A phenylalanine on a helix of the target, a rhodanese domain-containing protein from Verrucomicrobiales, was the most distinctive residue of the binding site. Beside it, the end of another helix and a loop near the C-terminus offered backbone groups for hydrogen bonding. All structures and binding effects described here are model predictions, and experiments might show something different.

Target sequence: MTVIRLTLAAAFLGLVTSCTPPAQEAPAPVPAKKTETAVAKAPKKQPRLNGRGKVSSISLTDAFTLQQSDKAVVYDARPHFFYVLGHLPGAISLPKVNCDAEIVKREAEIKSAVASGKTIVVYCTNFACPDARTVAMHLADFGYSSSTLSGGWDSWKEAGLPTE

Starting design, a 75-residue minibinder: QTIIIKKEIKKTIMKIIKIMKKMKRLKKTLTYLSKNGNSSQSRELIKVIKKNLKKMKKELKSLKIQLIILIILLA

Predicted starting complex, target first:
Amino acid sequence: MTVIRLTLAAAFLGLVTSCTPPAQEAPAPVPAKKTETAVAKAPKKQPRLNGRGKVSSISLTDAFTLQQSDKAVVYDARPHFFYVLGHLPGAISLPKVNCDAEIVKREAEIKSAVASGKTIVVYCTNFACPDARTVAMHLADFGYSSSTLSGGWDSWKEAGLPTE
Amino acid sequence: QTIIIKKEIKKTIMKIIKIMKKMKRLKKTLTYLSKNGNSSQSRELIKVIKKNLKKMKKELKSLKIQLIILIILLA
Repeated sequence: MTVIRLTLAAAFLGLVTSCTPPAQEAPAPVPAKKTETAVAKAPKKQPRLNGRGKVSSISLTDAFTLQQSDKAVVYDARPHFFYVLGHLPGAISLPKVNCDAEIVKREAEIKSAVASGKTIVVYCTNFACPDARTVAMHLADFGYSSSTLSGGWDSWKEAGLPTE
Repeated sequence: QTIIIKKEIKKTIMKIIKIMKKMKRLKKTLTYLSKNGNSSQSRELIKVIKKNLKKMKKELKSLKIQLIILIILLA
């Protein structure tokens, strides 16, 4: 029993160091901040890199397990108004409507979470909502792999799981 | 010394409160799923919740002991 906690501290493995990785590769605003002119909107942001991230799906139980063990960073792709009314614990608002700008703004946060071994989970309202996948595809264009939560907010609430 | 101990007491109390709140929320979910959940998904969620509650219960016990020791040191 207790031993298992010590293995969790195996964080020795990652943490100590970790704060590190991001810095290593990020020649900073590598792109030299070209202000962008309007390239805009288009999802043609700075592509690239070592390749596009991958988009997958994650079940409610697996997402809950990751969330409970602090192994997930969770983004809410719903309009911000719905996020304010209630969201998954610890979720961060990242609405589809403006997600590229928000991804750029949060890039240090996202890189840090990935470097510490967290899974990026994206959700929206329910099975019929495409916005989580849209945001996940935009994250992938920035090089971040992520998983969309099947059933979204509605499934989380229906299961009676904790909310904020 | 005394100042440091008082700061550690405050930190420990905050951790205890935080864990107790998390456990309370998980216990409500567990009760709900036990009464209303019949799916394999519900059974998996129950298993995860029970495992987490067991870990939190041990951590809470450890924090309470630490608090008692800190209070004794302050006296």

In the starting complex, binder residues Leu26 of helix 1 and Leu45, Val48 and Ile49 of helix 2 gathered around the target's Phe64. Along helix 1, Arg25, Thr29 and Tyr32 hydrogen-bonded to the target backbone at Thr163, Gly160 and Glu158, respectively. Each mutant was made from and compared with the best design so far, the incumbent.

The Y32E mutant was predicted to bind more weakly than the starting design, which was retained. The binder's tyrosine had rested against target Ala159 and Gly160 while bonding to the Glu158 backbone, whereas the mutant could not be placed reliably. Losing the ring, and perhaps bringing a negative charge near Glu158, were plausible causes.

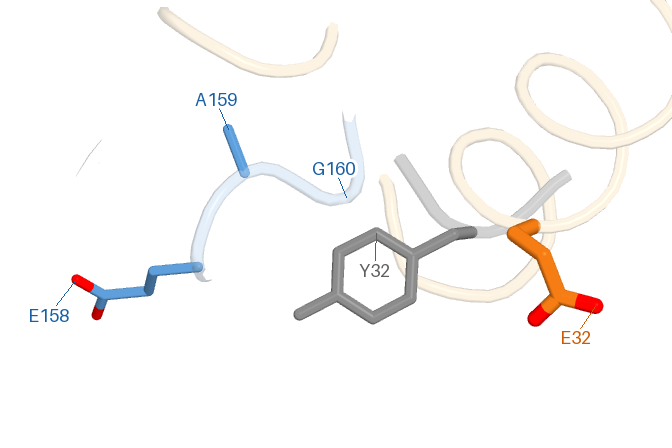
Y32E beside target Glu158, Ala159 and Gly160, with the old side chain in gray, the new one in orange and target residues in blue. Throughout, dashed lines are the polar contacts of just the one model drawn; some don't hold up in repeat predictions, and the text doesn't count them.

With T29S, predicted binding was improved, and this mutant became the incumbent. Serine kept the hydrogen bond to the backbone of target Gly160 but gave up threonine's contact with Leu161. The hydroxyl therefore appeared to be the useful group, and the extra methyl may have fitted awkwardly against the loop.

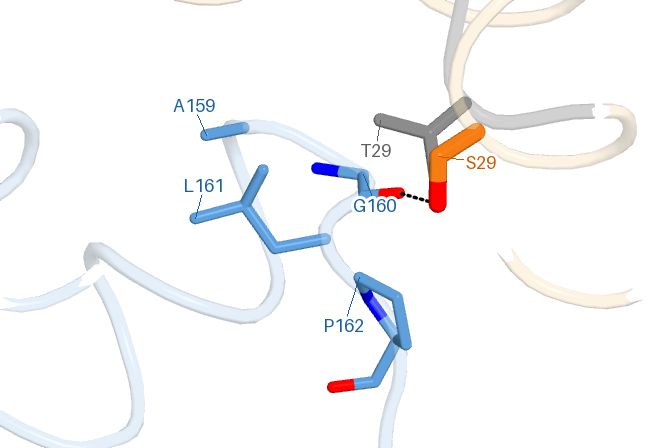
T29S next to target Ala159, Gly160, Leu161 and Pro162.

The double mutant L26A/L45I was far inferior by the score and was discarded. In the incumbent, Leu26 had met target Phe64 and Gln68, and Leu45 had met target Thr61, Phe64 and Leu161. No dependable pose emerged for the mutant. Shortening one leucine and moving the branch point of the other probably disrupted the packing around Phe64, although their effects could not be separated.

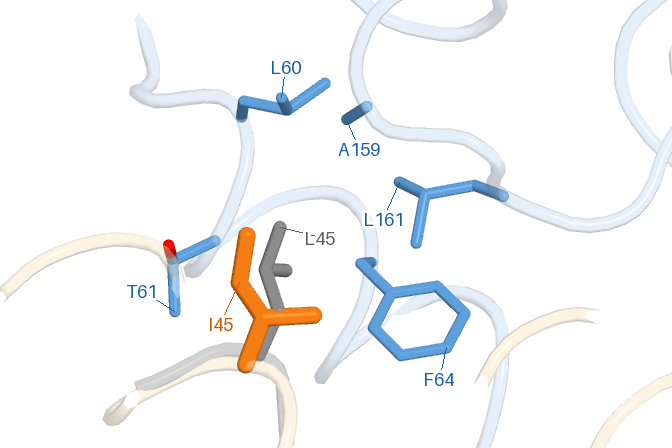
L45I, laid onto the earlier design's pose, among target Leu60, Thr61, Phe64, Ala159 and Leu161.

V48I left predicted binding essentially unchanged, so valine stayed. Both side chains lay against target Phe64 from helix 2. Both are also nonpolar and beta-branched, and the position seemed to accept the additional carbon without profiting from it.

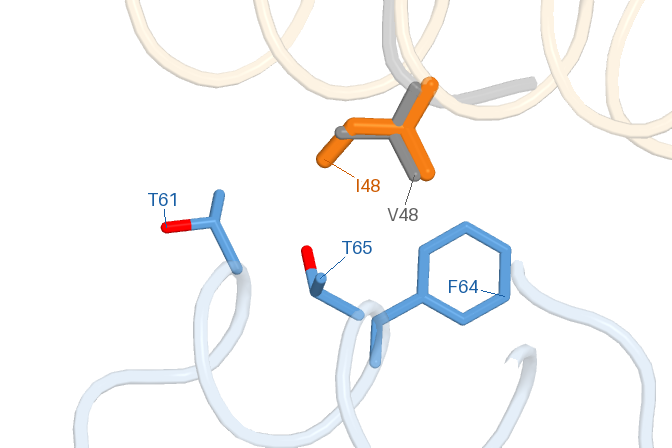
V48I facing target Thr61, Phe64 and Thr65.

Predicted binding was greatly reduced by Q41K, which was not kept. The glutamine on binder helix 2 had rested against target Leu60, while lysine only grazed Leu60 and Thr61. A positive charge beside a nonpolar residue may have been costly, but this modest change in contacts did not fully explain the size of the loss.

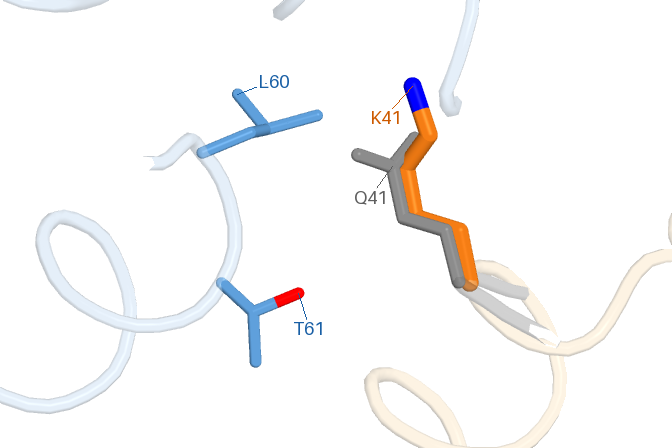
Q41K near target Leu60 and Thr61.

The Y32A mutant was inferior to the incumbent by the score and was set aside. Alanine made no lasting contact with the target, forfeiting both the bond to the Glu158 backbone and the packing against Ala159 and Gly160. Because a neutral replacement also fell short, the loss of tyrosine itself was a likelier common cause at this position than charge repulsion.

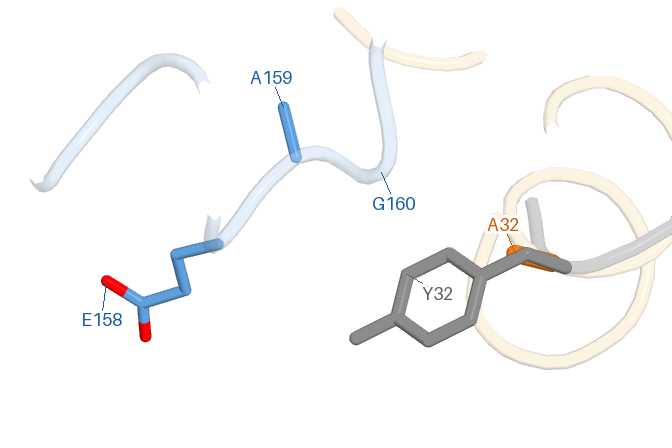
Y32A beside target Glu158, Ala159 and Gly160.

R25W reduced predicted binding, and the incumbent stood. In that design, Arg25 of helix 1 lay against target Pro162. Tryptophan did likewise, but the neighboring binder residue Leu26 lost its contact with target Gln68. The bulky, rigid indole may have disturbed the seating of the helix without finding a new partner.

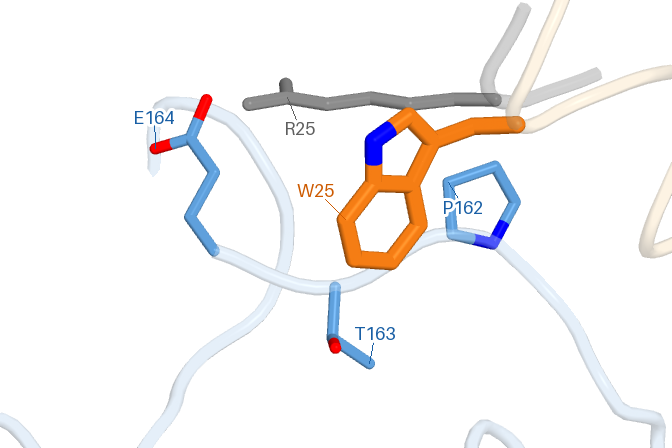
R25W alongside target Pro162, Thr163 and Glu164.

The E44Q mutant was about level with the incumbent by the score and was not adopted. The glutamate on binder helix 2 had only brushed target Thr61, whereas glutamine formed a hydrogen bond to it. Such a bond may bring little net benefit when both partners could otherwise bond to water.

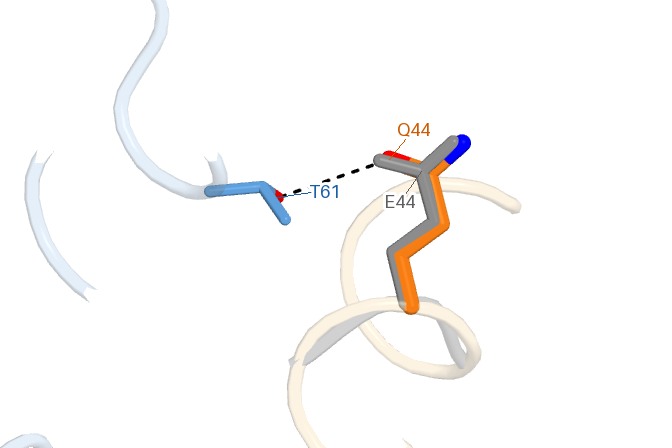
E44Q at target Thr61, with the old binder laid onto the new pose.

With V48S, the design was predicted to bind much more weakly, and valine was retained. Serine still touched target Phe64, so the contacts alone did not account for the result. Given that isoleucine had been tolerated, the likely explanation was that a small polar side chain covered the aromatic ring poorly and placed a hydroxyl in nonpolar surroundings.

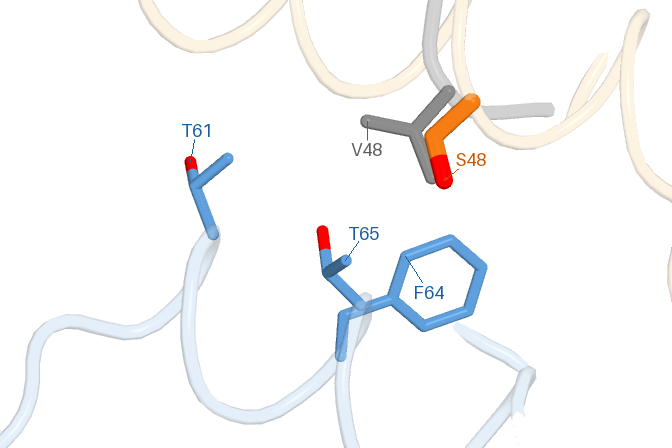
V48S facing target Thr61, Phe64 and Thr65.

L45F made no appreciable difference to predicted binding and was not carried forward. Phenylalanine preserved leucine's contacts with target Thr61, Phe64 and Leu161 and also reached Leu60 and Ala159. On binder helix 1, Arg25 moved from target Pro162 to Glu164, Ser29 picked up Pro162, and Leu26 parted from target Phe64 and Gln68. What the larger ring gained was apparently offset elsewhere.

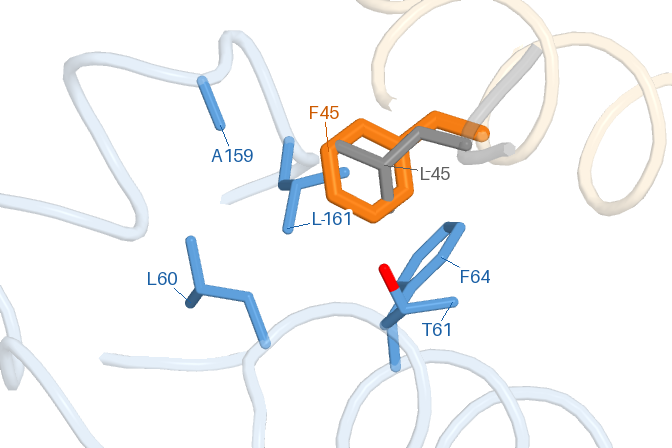
L45F among target Leu60, Thr61, Phe64, Ala159 and Leu161.

The R25Q mutant was predicted to bind more tightly and became the incumbent, now carrying R25Q and T29S. Glutamine stayed against target Pro162, and farther along helix 1, binder Leu33 gained a contact with target Ala159. A side chain smaller than arginine or tryptophan may have let the helix settle more closely along the loop.

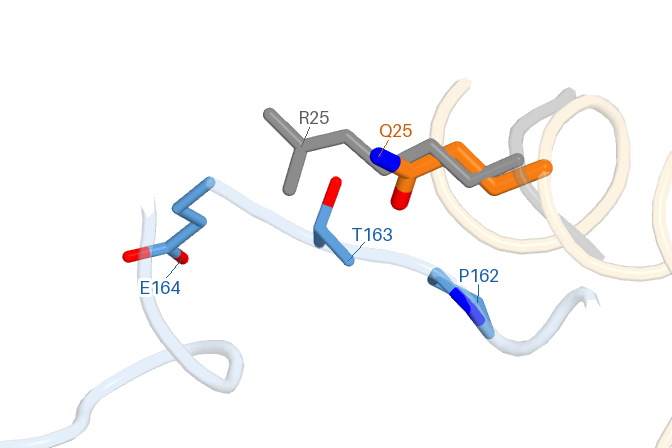
R25Q alongside target Pro162, Thr163 and Glu164.

After Q25I, predicted binding was about the same, so glutamine remained. Isoleucine met target Pro162 just as glutamine had. The similar showing of a polar and a nonpolar residue suggested that moderate size, or the absence of a charge combined with it, mattered more here than the amide.

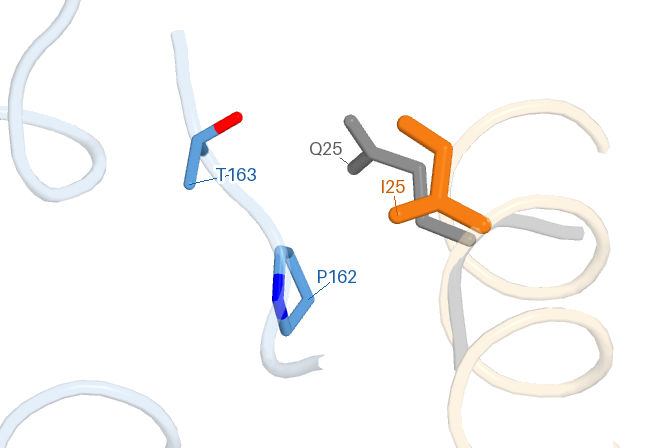
Q25I alongside target Pro162 and Thr163.

E44I was neither superior nor inferior by the score, and glutamate was kept. Isoleucine turned a glancing contact with target Thr61 into fuller packing. Binder Gln41 also reached Thr61, and hydrogen bonds formed from binder Gln25 to the target's Thr163 backbone and from binder Asn52 to target Gln68. However, binder Leu26 and Leu33 lost their respective contacts with target Phe64 and Ala159, which may have cancelled these gains.

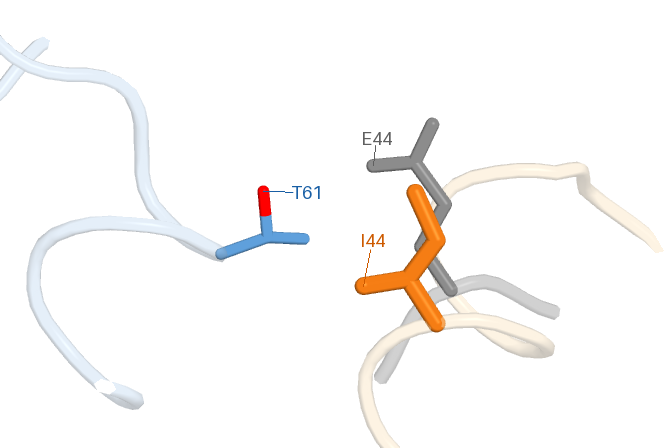
E44I at target Thr61.

Together, K22R and N36K improved predicted binding, and both passed into the incumbent. Neither original helix 1 residue had engaged the target consistently. Lys36 now hydrogen-bonded to the backbone of target Glu158, while Arg22 lightly touched target Gln68. Binder Asn52 also came against Gln68, and binder Gln41 left target Leu60. A long, positively charged lysine suits the exposed carbonyls at the end of a helix, but neither mutation was tested alone, so the gain belonged to the pair.

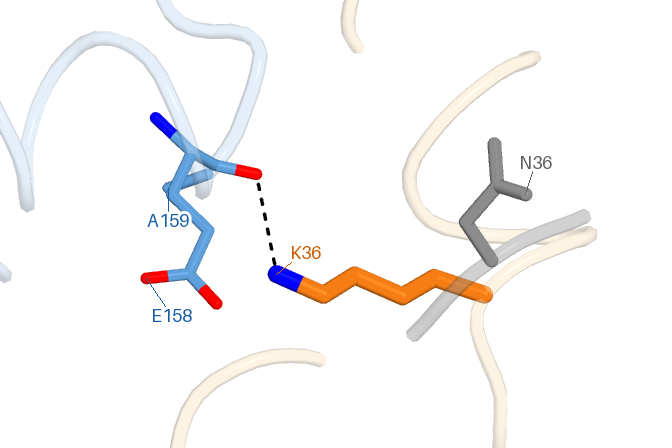
N36K near target Glu158 and Ala159.

The S34K/V48I mutant was predicted to bind about as tightly as the incumbent, and neither mutation was kept. Binder position 34 on helix 1 had no persistent target contact as either serine or lysine. Ile48 touched target Thr61 as well as Phe64, while binder Asn52 lost its contact with target Gln68. The result agreed with the earlier neutral effect of V48I alone.

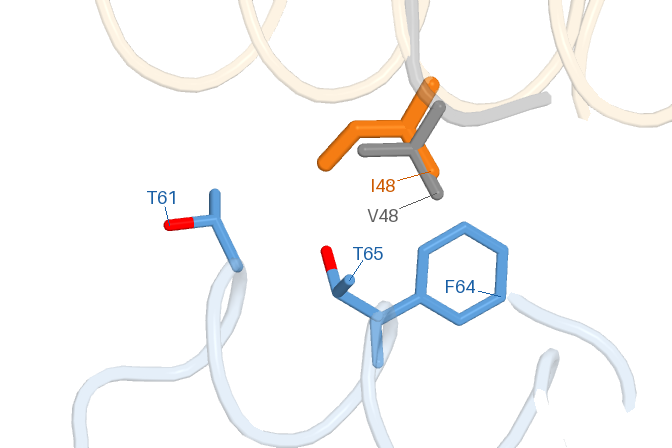
V48I facing target Thr61, Phe64 and Thr65.

Combining Q25P with Y32E reduced predicted binding, leaving the incumbent in place. Proline still met target Pro162 but lacked the hydrogen bond to the Thr163 backbone that Gln25 made in this incumbent. Glu32 merely skimmed target Gly160, without tyrosine's bond to Glu158 or its contact with Ala159. The binder shifted, its Arg22 bonding to the backbone of target Gln68 as its Asn52 left that residue. Y32E had been unfavorable alone, and proline can distort a helix, but their shares here were unresolved.

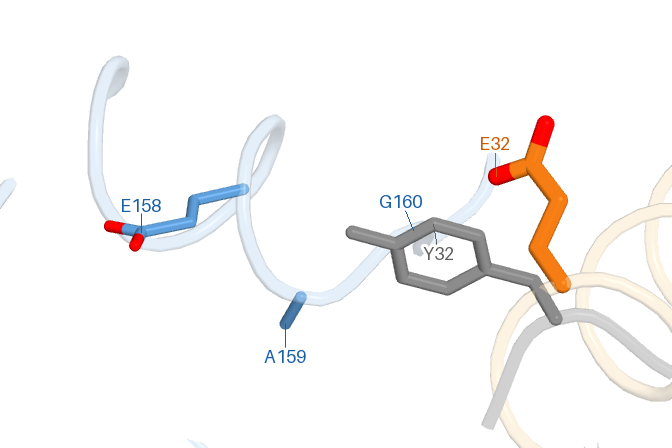
Y32E beside target Glu158, Ala159 and Gly160.

The L45R mutant was predicted to bind far more weakly and was rejected. Leucine had occupied the patch formed by target Thr61, Phe64 and Leu161, and with arginine the binder's placement became uncertain. Since phenylalanine had been accommodated, the difficulty was probably the burial of a charge rather than size alone.

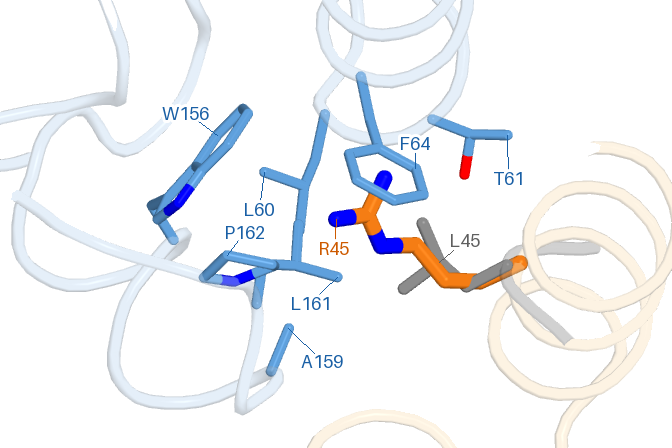
L45R, laid onto the earlier design's pose, among target residues including Thr61, Phe64, Trp156 and Leu161.

The best design overall carried K22R, R25Q, T29S and N36K. It was far superior to the starting design by the score, and its interface was predicted with confidence.

Final sequence: QTIIIKKEIKKTIMKIIKIMKRMKQLKKSLTYLSKKGNSSQSRELIKVIKKNLKKMKKELKSLKIQLIILIILLA

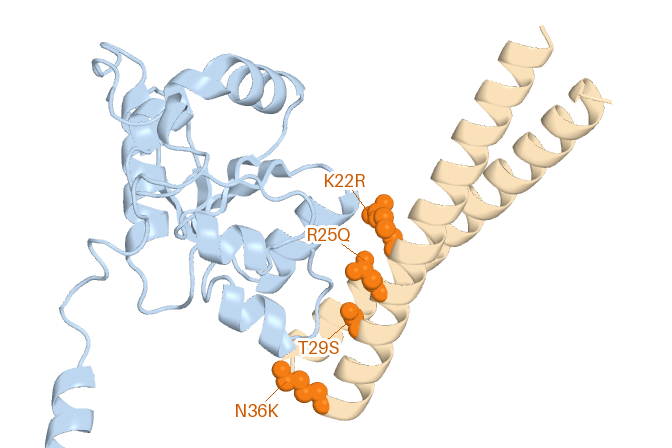
The whole final complex, with the target in pale blue, the binder in pale orange and the side chains that differ from the start as orange spheres.

Taken together, the predictions favored a binder that surrounded target Phe64 with nonpolar side chains at binder positions 26, 45, 48 and 49. Leucine or phenylalanine served at 45, and valine or isoleucine at 48. Along the target backbone from Glu158 to Thr163, they favored tyrosine at binder position 32, a small serine at 29 and a medium-sized neutral residue at 25, with Lys36 and Arg22 beneficial as a pair. Binder position 44 was permissive. The changes to avoid were arginine at 45, serine at 48, lysine at 41, tryptophan at 25, the L26A/L45I combination and replacement of Tyr32 by alanine or glutamate.